The starting design is an 82-residue minibinder that rests two helices against a toxin from Vibrionaceae, possibly one domain of a larger protein.

Target sequence: MSKYVLSTGAQTDLIDIRQYTLDKWGQVQWKGYFAELKSTMILLAENPAIGAKTLDLGDNYFRFPLKHHVIYYIQQPTQIVIVAVLGKSMSPQKHFEIIN

Starting design: SMTLLEAREIHKDAIPELKELKREKGPPDDAELARRLAEFKEVFVVLLMGKLGDEPVPEELFEELRRKADALVERVRELAAR

Structure prediction before any mutation:
């Protein structure tokens, strides 16, 4: 099975999305949306080429939009690195963190 | 109980020593370090995604994360001492 890892920034993004979704709509909405996020990350790990290149962020940066967020990732030889999960109105340049 | 926060603290404890090694000696070309880092990250992702999804996460997974973090830090310290 192909795998993904989460940058520190992506971890923070997911924690923030969880908290916001729980506060606004409750656990049923969060569990449904999180299932979508998780299945998408698995799909991207298995099929990294389906995202669009994001050349203004650097070589090998890719993005994949969902209804409310965009998943940004880097393709590596044996895995992908999820670097951010940003709301569609957010600027990626303001919110990226250094890959560890 | 506070397992999501604890998992993130374990992650934050292990990573700074690796960053310091990279700063002082450049990116390591060490197969054992790469293996231990990959194993640590794999366990961490499983644990974090389970906690984010509000799923029960077995205590054994936290113990595994601690063991993988300790093994990662051990190898980082060995390389730093060379």
């Amino acid at each position: 099975m192909s795998k993904y890892v989460l940058s520190t920034g992506a971890q923070t993004d997911l924690i923030d999305i969880r908290q916001y979704t729980l506060d606004k709509w409750g656990q049923v909405q969060w569990k449904g949306y999180f299932a979508e996020l998780k299945s998408t990350m698995i799909l991207l790990a298995e099929n990294p080429a389906i995202g669009a290149k994001t050349l203004d962020l650097g070589d090998n940066y890719f993005r994949f939009p969902l209804k409310h967020h965009v998943i940004y990732y880097i393709q590596q030889p044996t895995q992908i690195v999820i670097v951010a999960v940003l709301g569609k109105s957010m600027s990626p340049q303001k919110h990226f963190e250094i890959i560890n | 109980s506070m397992t999501l926060l604890e998992a993130r603290e374990i992650h934050k404890d292990a990573i700074p020593e690796l960053k310091e090694l990279k700063r002082e000696k450049g990116p390591p070309d060490d197969a054992e370090l790469a293996r231990r880092l990959a194993e640590f990250k794999e366990v961490f992702v499983v644990l974090l995604m389970g906690k984010l999804g509000d799923e029960p996460v077995p205590e054994e997974l936290f113990e595994e994360l601690r063991r993988k973090a300790d093994a990662l830090v051990e190898r980082v310290r060995e390389l730093a001492a060379r």

The binder's second helix makes most of the contacts. Its K41 and V45 lie against the target strand carrying Y4 and V5, its F44 and L48 meet target Q11, and its M49 and L52 pack around target F34. From the first helix, binder R8 reaches target T12 and I15, while the binder's loop residue D54 forms a salt bridge with target R18. All structures and binding effects here are computed, not measured.

Each trial mutates the incumbent, the best design so far. Mutation positions always refer to the binder.

## Trial 1: positions 41 and 48

A quick pass on K to Q at position 41 and L to F at position 48 predicts much better binding. Glutamine packs against target V5, as lysine did. Where leucine reached only target Q11, the phenylalanine ring also reaches L6, L14 and I15. Filling this largely hydrophobic patch plausibly helps, although the two mutations' effects cannot be separated. Both are carried forward.

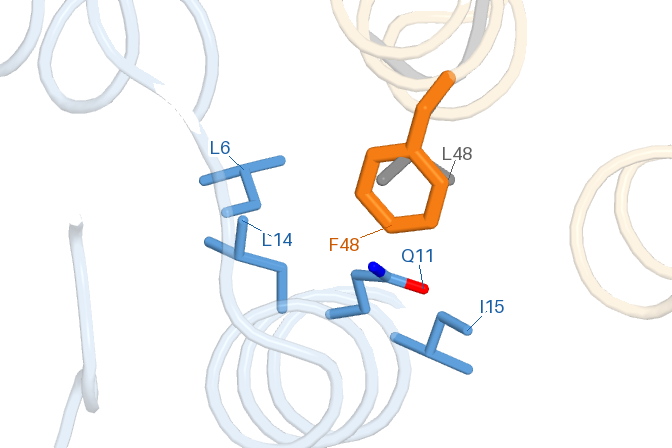
L to F at position 48 beside target L6, Q11, L14 and I15, with the old side chain gray, the new one orange and target residues blue. Throughout, dashed lines are the polar contacts of just the one model drawn; a bond that most other predictions lack is treated as absent in the text.

## Trial 2: position 52

For the binder carrying L to V at position 52, predicted association is strongly disfavored relative to the incumbent. Leucine touches target L14, I15, R18, W30 and F34, and its backbone hydrogen-bonds to R18 and W30. The variant has no reliable pose, perhaps because the shorter, beta-branched valine cannot fill this site. Leucine stays.

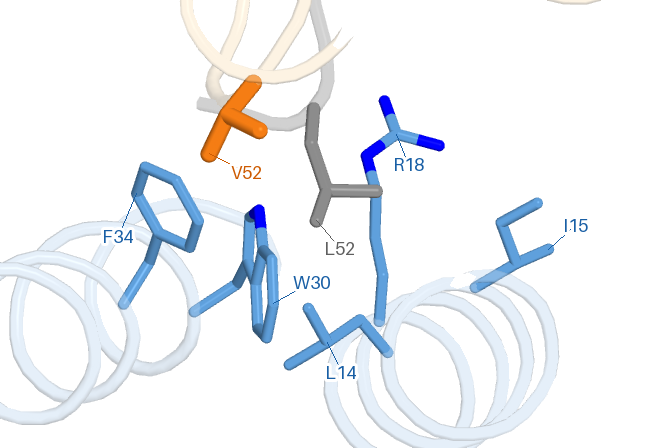
L to V at position 52, overlaid on the earlier pose near target L14, I15, R18, W30 and F34.

## Trial 3: position 8

When R to H at position 8 is modeled, the complex is stabilized. Histidine loses arginine's hydrogen bond to the target T8 backbone, but keeps those to Q11 and T12 and packs against Q11 and I15.

Binder L5, H11 and K12 gain contacts with target I15, Q11 and T8 respectively, while binder F48 loses target L14 and binder L52 loses target I15. The compact ring may let the first helix settle closer. This variant becomes the incumbent.

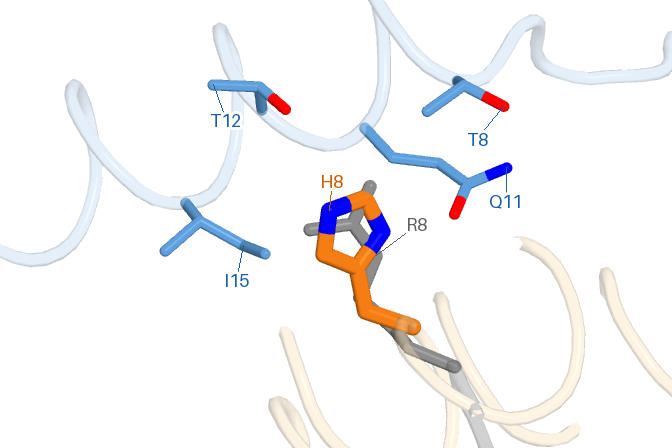
R to H at position 8 beside target T8, Q11, T12 and I15.

## Trial 4: positions 45 and 54

A first look at V to K at position 45 with D to A at position 54 predicts much weaker binding. Valine packed against target Y4, and aspartate paired with target R18. The variant cannot be placed confidently. Adding charge at a nonpolar contact or removing the salt bridge could each be responsible, and neither mutation is kept.

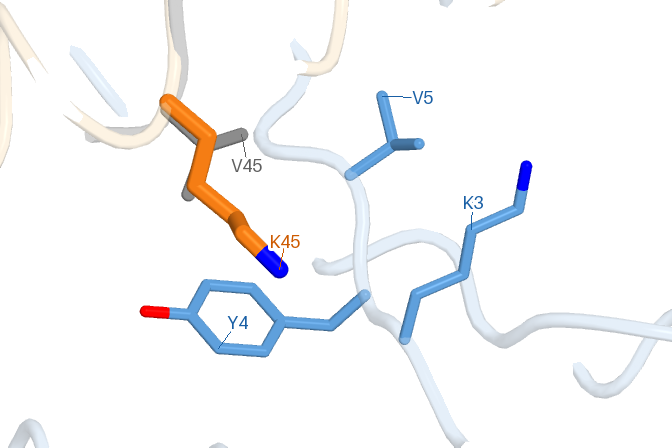
V to K at position 45 beside target K3, Y4 and V5.

## Trial 5: position 11

With H to D at position 11, computed association is far less favorable than the incumbent's. Histidine both hydrogen-bonds to target Q11 and packs against it, whereas the variant yields no dependable pose. A short, charged carboxylate probably cannot do both jobs, so histidine remains.

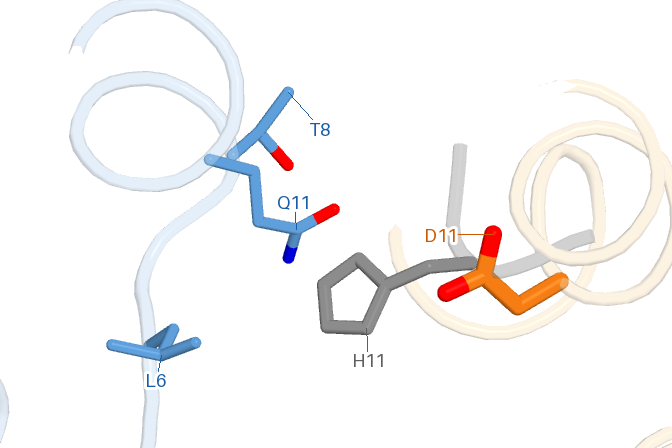
H to D at position 11, overlaid on the earlier pose near target L6, T8 and Q11.

## Trial 6: positions 11 and 53

When H to N at position 11 and G to V at position 53 are modeled, the complex is greatly destabilized, and its arrangement becomes uncertain. Asparagine can hydrogen-bond but lacks the ring that met target Q11. Valine adds bulk where glycine only grazed target W30, K31 and F34. Either could be costly, and both are dropped.

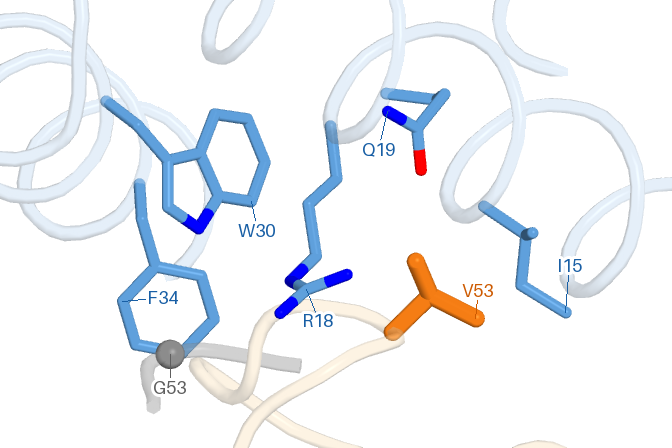
G to V at position 53, overlaid on the earlier pose near target I15, R18, Q19, W30 and F34.

## Trial 7: positions 41 and 53

A quick pass on Q to M at position 41 and G to Y at position 53 predicts a large loss of binding. Methionine keeps the contact with target V5, and tyrosine packs against target K31 and F34, which glycine hardly reached. Meanwhile binder M49 loses target L6. These contacts do not readily explain so large a loss or show which mutation causes it. The incumbent stands.

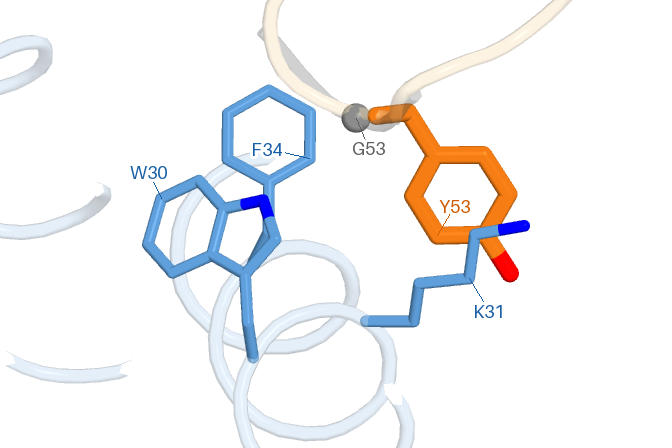
G to Y at position 53 beside target W30, K31 and F34.

## Trial 8: position 4

For the binder carrying L to S at position 4, predicted association is disfavored. Leucine rested on target I15, while serine makes no lasting contact. Binder L5 also loses that isoleucine, although binder L52 regains it. Leucine's particular fit seems to help seat the first helix, and it is retained.

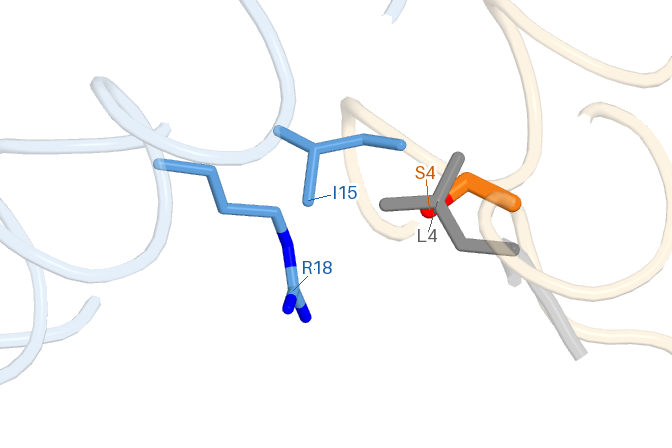
L to S at position 4 beside target I15 and R18.

## Trial 9: positions 38 and 52

Modeling A to N at position 38 with L to H at position 52 gives a much less stable complex, with no trustworthy pose. Alanine only brushed target K3, whereas leucine sat among target L14, R18, W30 and F34. A polar ring in that mostly hydrophobic site is the likelier cause, though it is not tested alone. Neither mutation is kept.

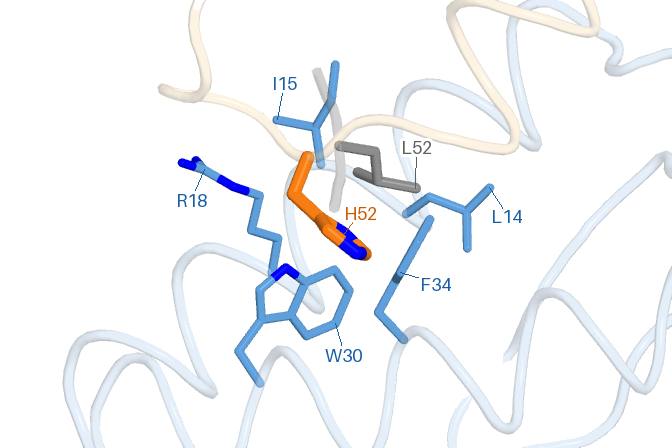
L to H at position 52, overlaid on the earlier pose near target L14, I15, R18, W30 and F34.

## Trial 10: position 16

On a quick pass, P to G at position 16 is predicted to help binding. Neither residue holds a steady contact with the target, and binder H8 loses its hydrogen bond to target T12, so contacts do not explain the gain. Proline distorts helices, and removing it may relax the first one. Glycine joins the incumbent.

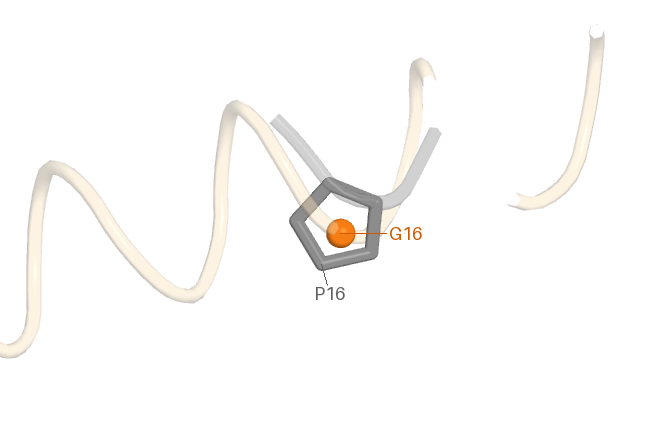
P to G at position 16, with no target residue close enough to draw.

## Trial 11: position 19

With K to D at position 19, predicted association is on par with the incumbent. Lysine just grazed target I99, and aspartate has no persistent contact, which suggests that charge matters little at this edge. The mutation is not carried forward.

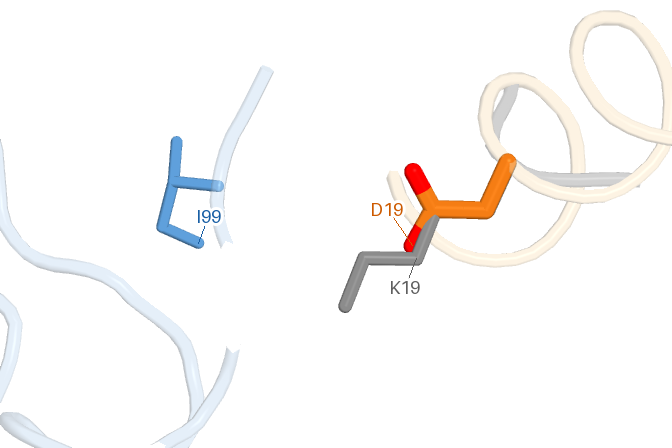
K to D at position 19 near target I99.

## Trial 12: position 41

When Q to M at position 41 is modeled alone, the complex is strongly destabilized. Glutamine lay against target V5, while the variant cannot be positioned reliably. The site may prefer a polar tip, although the contact itself gives no reason. Methionine could therefore account for trial 7, leaving the effect of tyrosine there unresolved. Glutamine stays.

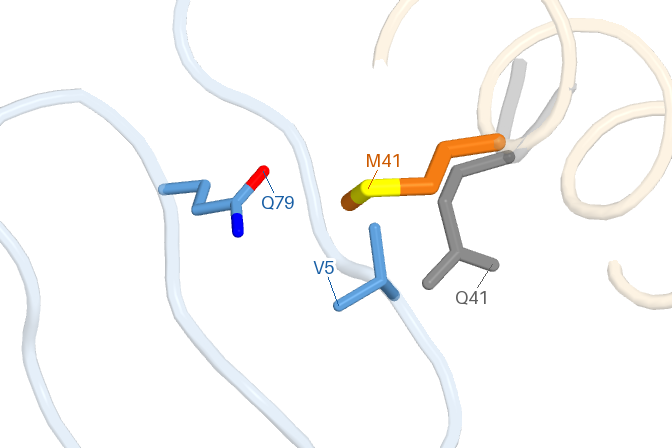
Q to M at position 41, overlaid on the earlier pose near target V5 and Q79.

## Trial 13: position 5

At first look, L to E at position 5 seems neutral for predicted binding. Leucine packed against target I15, which glutamate scarcely reaches. That contact appears dispensable, perhaps because other binder residues cover the same isoleucine. The incumbent is unchanged.

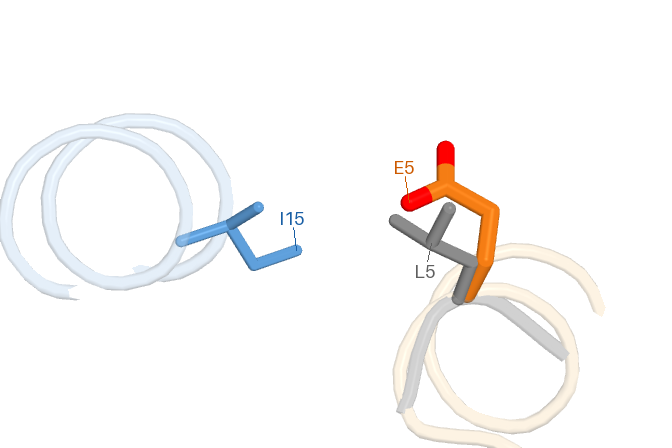
L to E at position 5 beside target I15.

## Trial 14: position 4

For the binder carrying L to I at position 4, computed association is strongly disfavored. Leucine contacted target I15, but no convincing pose emerges with isoleucine. Both are hydrophobic and equal in size, so this result, together with serine's, suggests that leucine's shape matters. Leucine is kept.

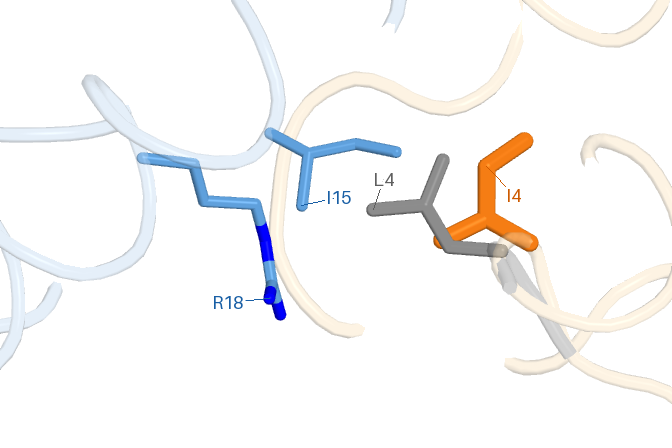
L to I at position 4, overlaid on the earlier pose near target I15 and R18.

## Trial 15: positions 49 and 55

When M to R at position 49 and E to R at position 55 are modeled, the complex is greatly destabilized and has no clear pose. Methionine packed against target F34 and K38, which glutamate only skimmed. The arginines could disrupt that packing or repel the target lysine, but their shares are unknown. Both are discarded.

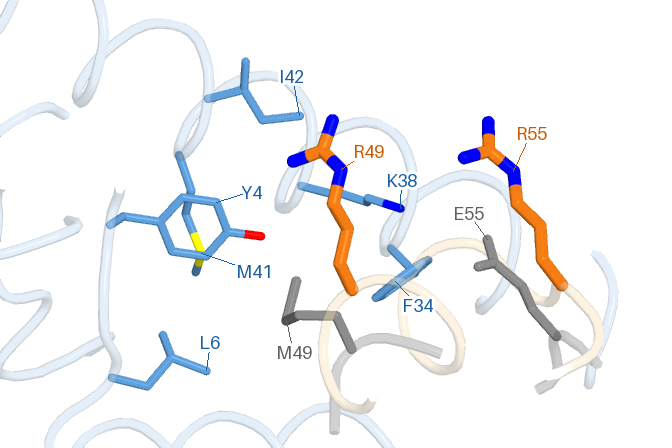
M to R at position 49 and E to R at position 55, overlaid on the earlier pose near target Y4, L6, F34, K38, M41 and I42.

## Trial 16: positions 45 and 55

A quick pass on V to A at position 45 and E to R at position 55 predicts far poorer binding, without a reliable pose. Alanine may be too small to replace valine against target Y4, and arginine reverses the charge near target K38. Neither mutation is isolated, and neither is kept.

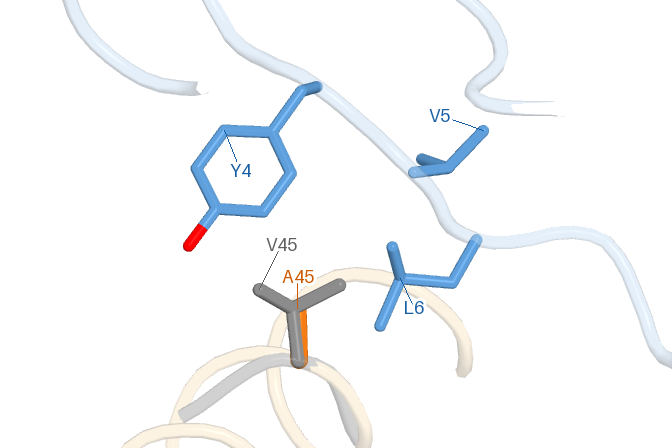
V to A at position 45, overlaid on the earlier pose near target Y4, V5 and L6.

## Trial 17: position 44

With F to S at position 44, predicted association roughly matches the incumbent's. Serine gives up most of the ring's contact with target Q11. However, binder L4 gains target R18, and binder H8 packs against and hydrogen-bonds to target T12, which may compensate. The incumbent stands.

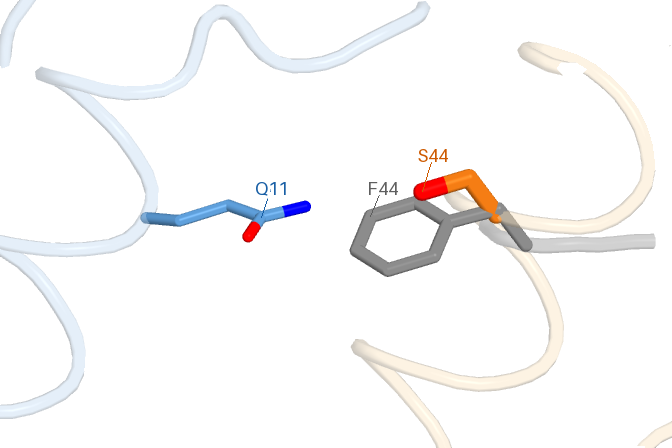
F to S at position 44 beside target Q11.

## The resulting design

The best design overall comes from trial 10 and is predicted to bind far better than the start. It carries R to H at position 8, P to G at position 16, K to Q at position 41 and L to F at position 48.

Final sequence: SMTLLEAHEIHKDAIGELKELKREKGPPDDAELARRLAEFQEVFVVLFMGKLGDEPVPEELFEELRRKADALVERVRELAAR

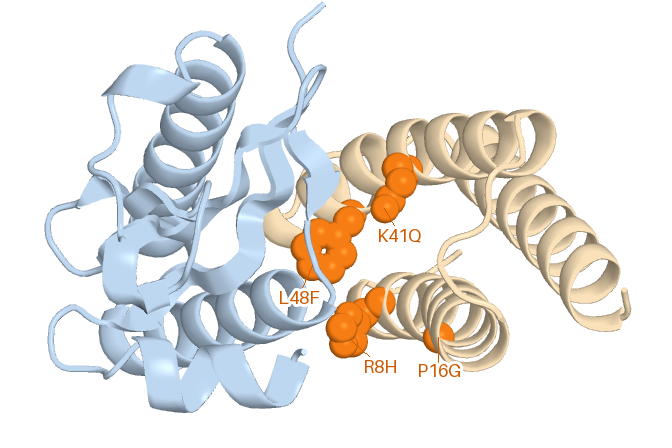
The final complex, with the target pale blue, the binder pale orange and side chains that differ from the start as orange spheres.

The predictions favor a binder with well-fitted hydrophobic side chains: leucine at position 52 against target L14, W30 and F34, and leucine at position 4 against target I15. They also favor histidines at positions 8 and 11, which combine packing with hydrogen bonds to target Q11, glutamine over methionine at position 41, and glycine over proline at position 16.

Paired mutations give less direct support to an aromatic ring at position 48 over target L6, Q11 and I15, nonpolar packing from binder V45 and M49, and an acidic residue at position 54 opposite target R18. Binder positions 5, 19 and 44 tolerate the polar replacements tried. The predictions argue against shortening or beta-branching the two key leucines and, more tentatively, against positive charge at positions 45, 49 and 55 or added bulk at position 53.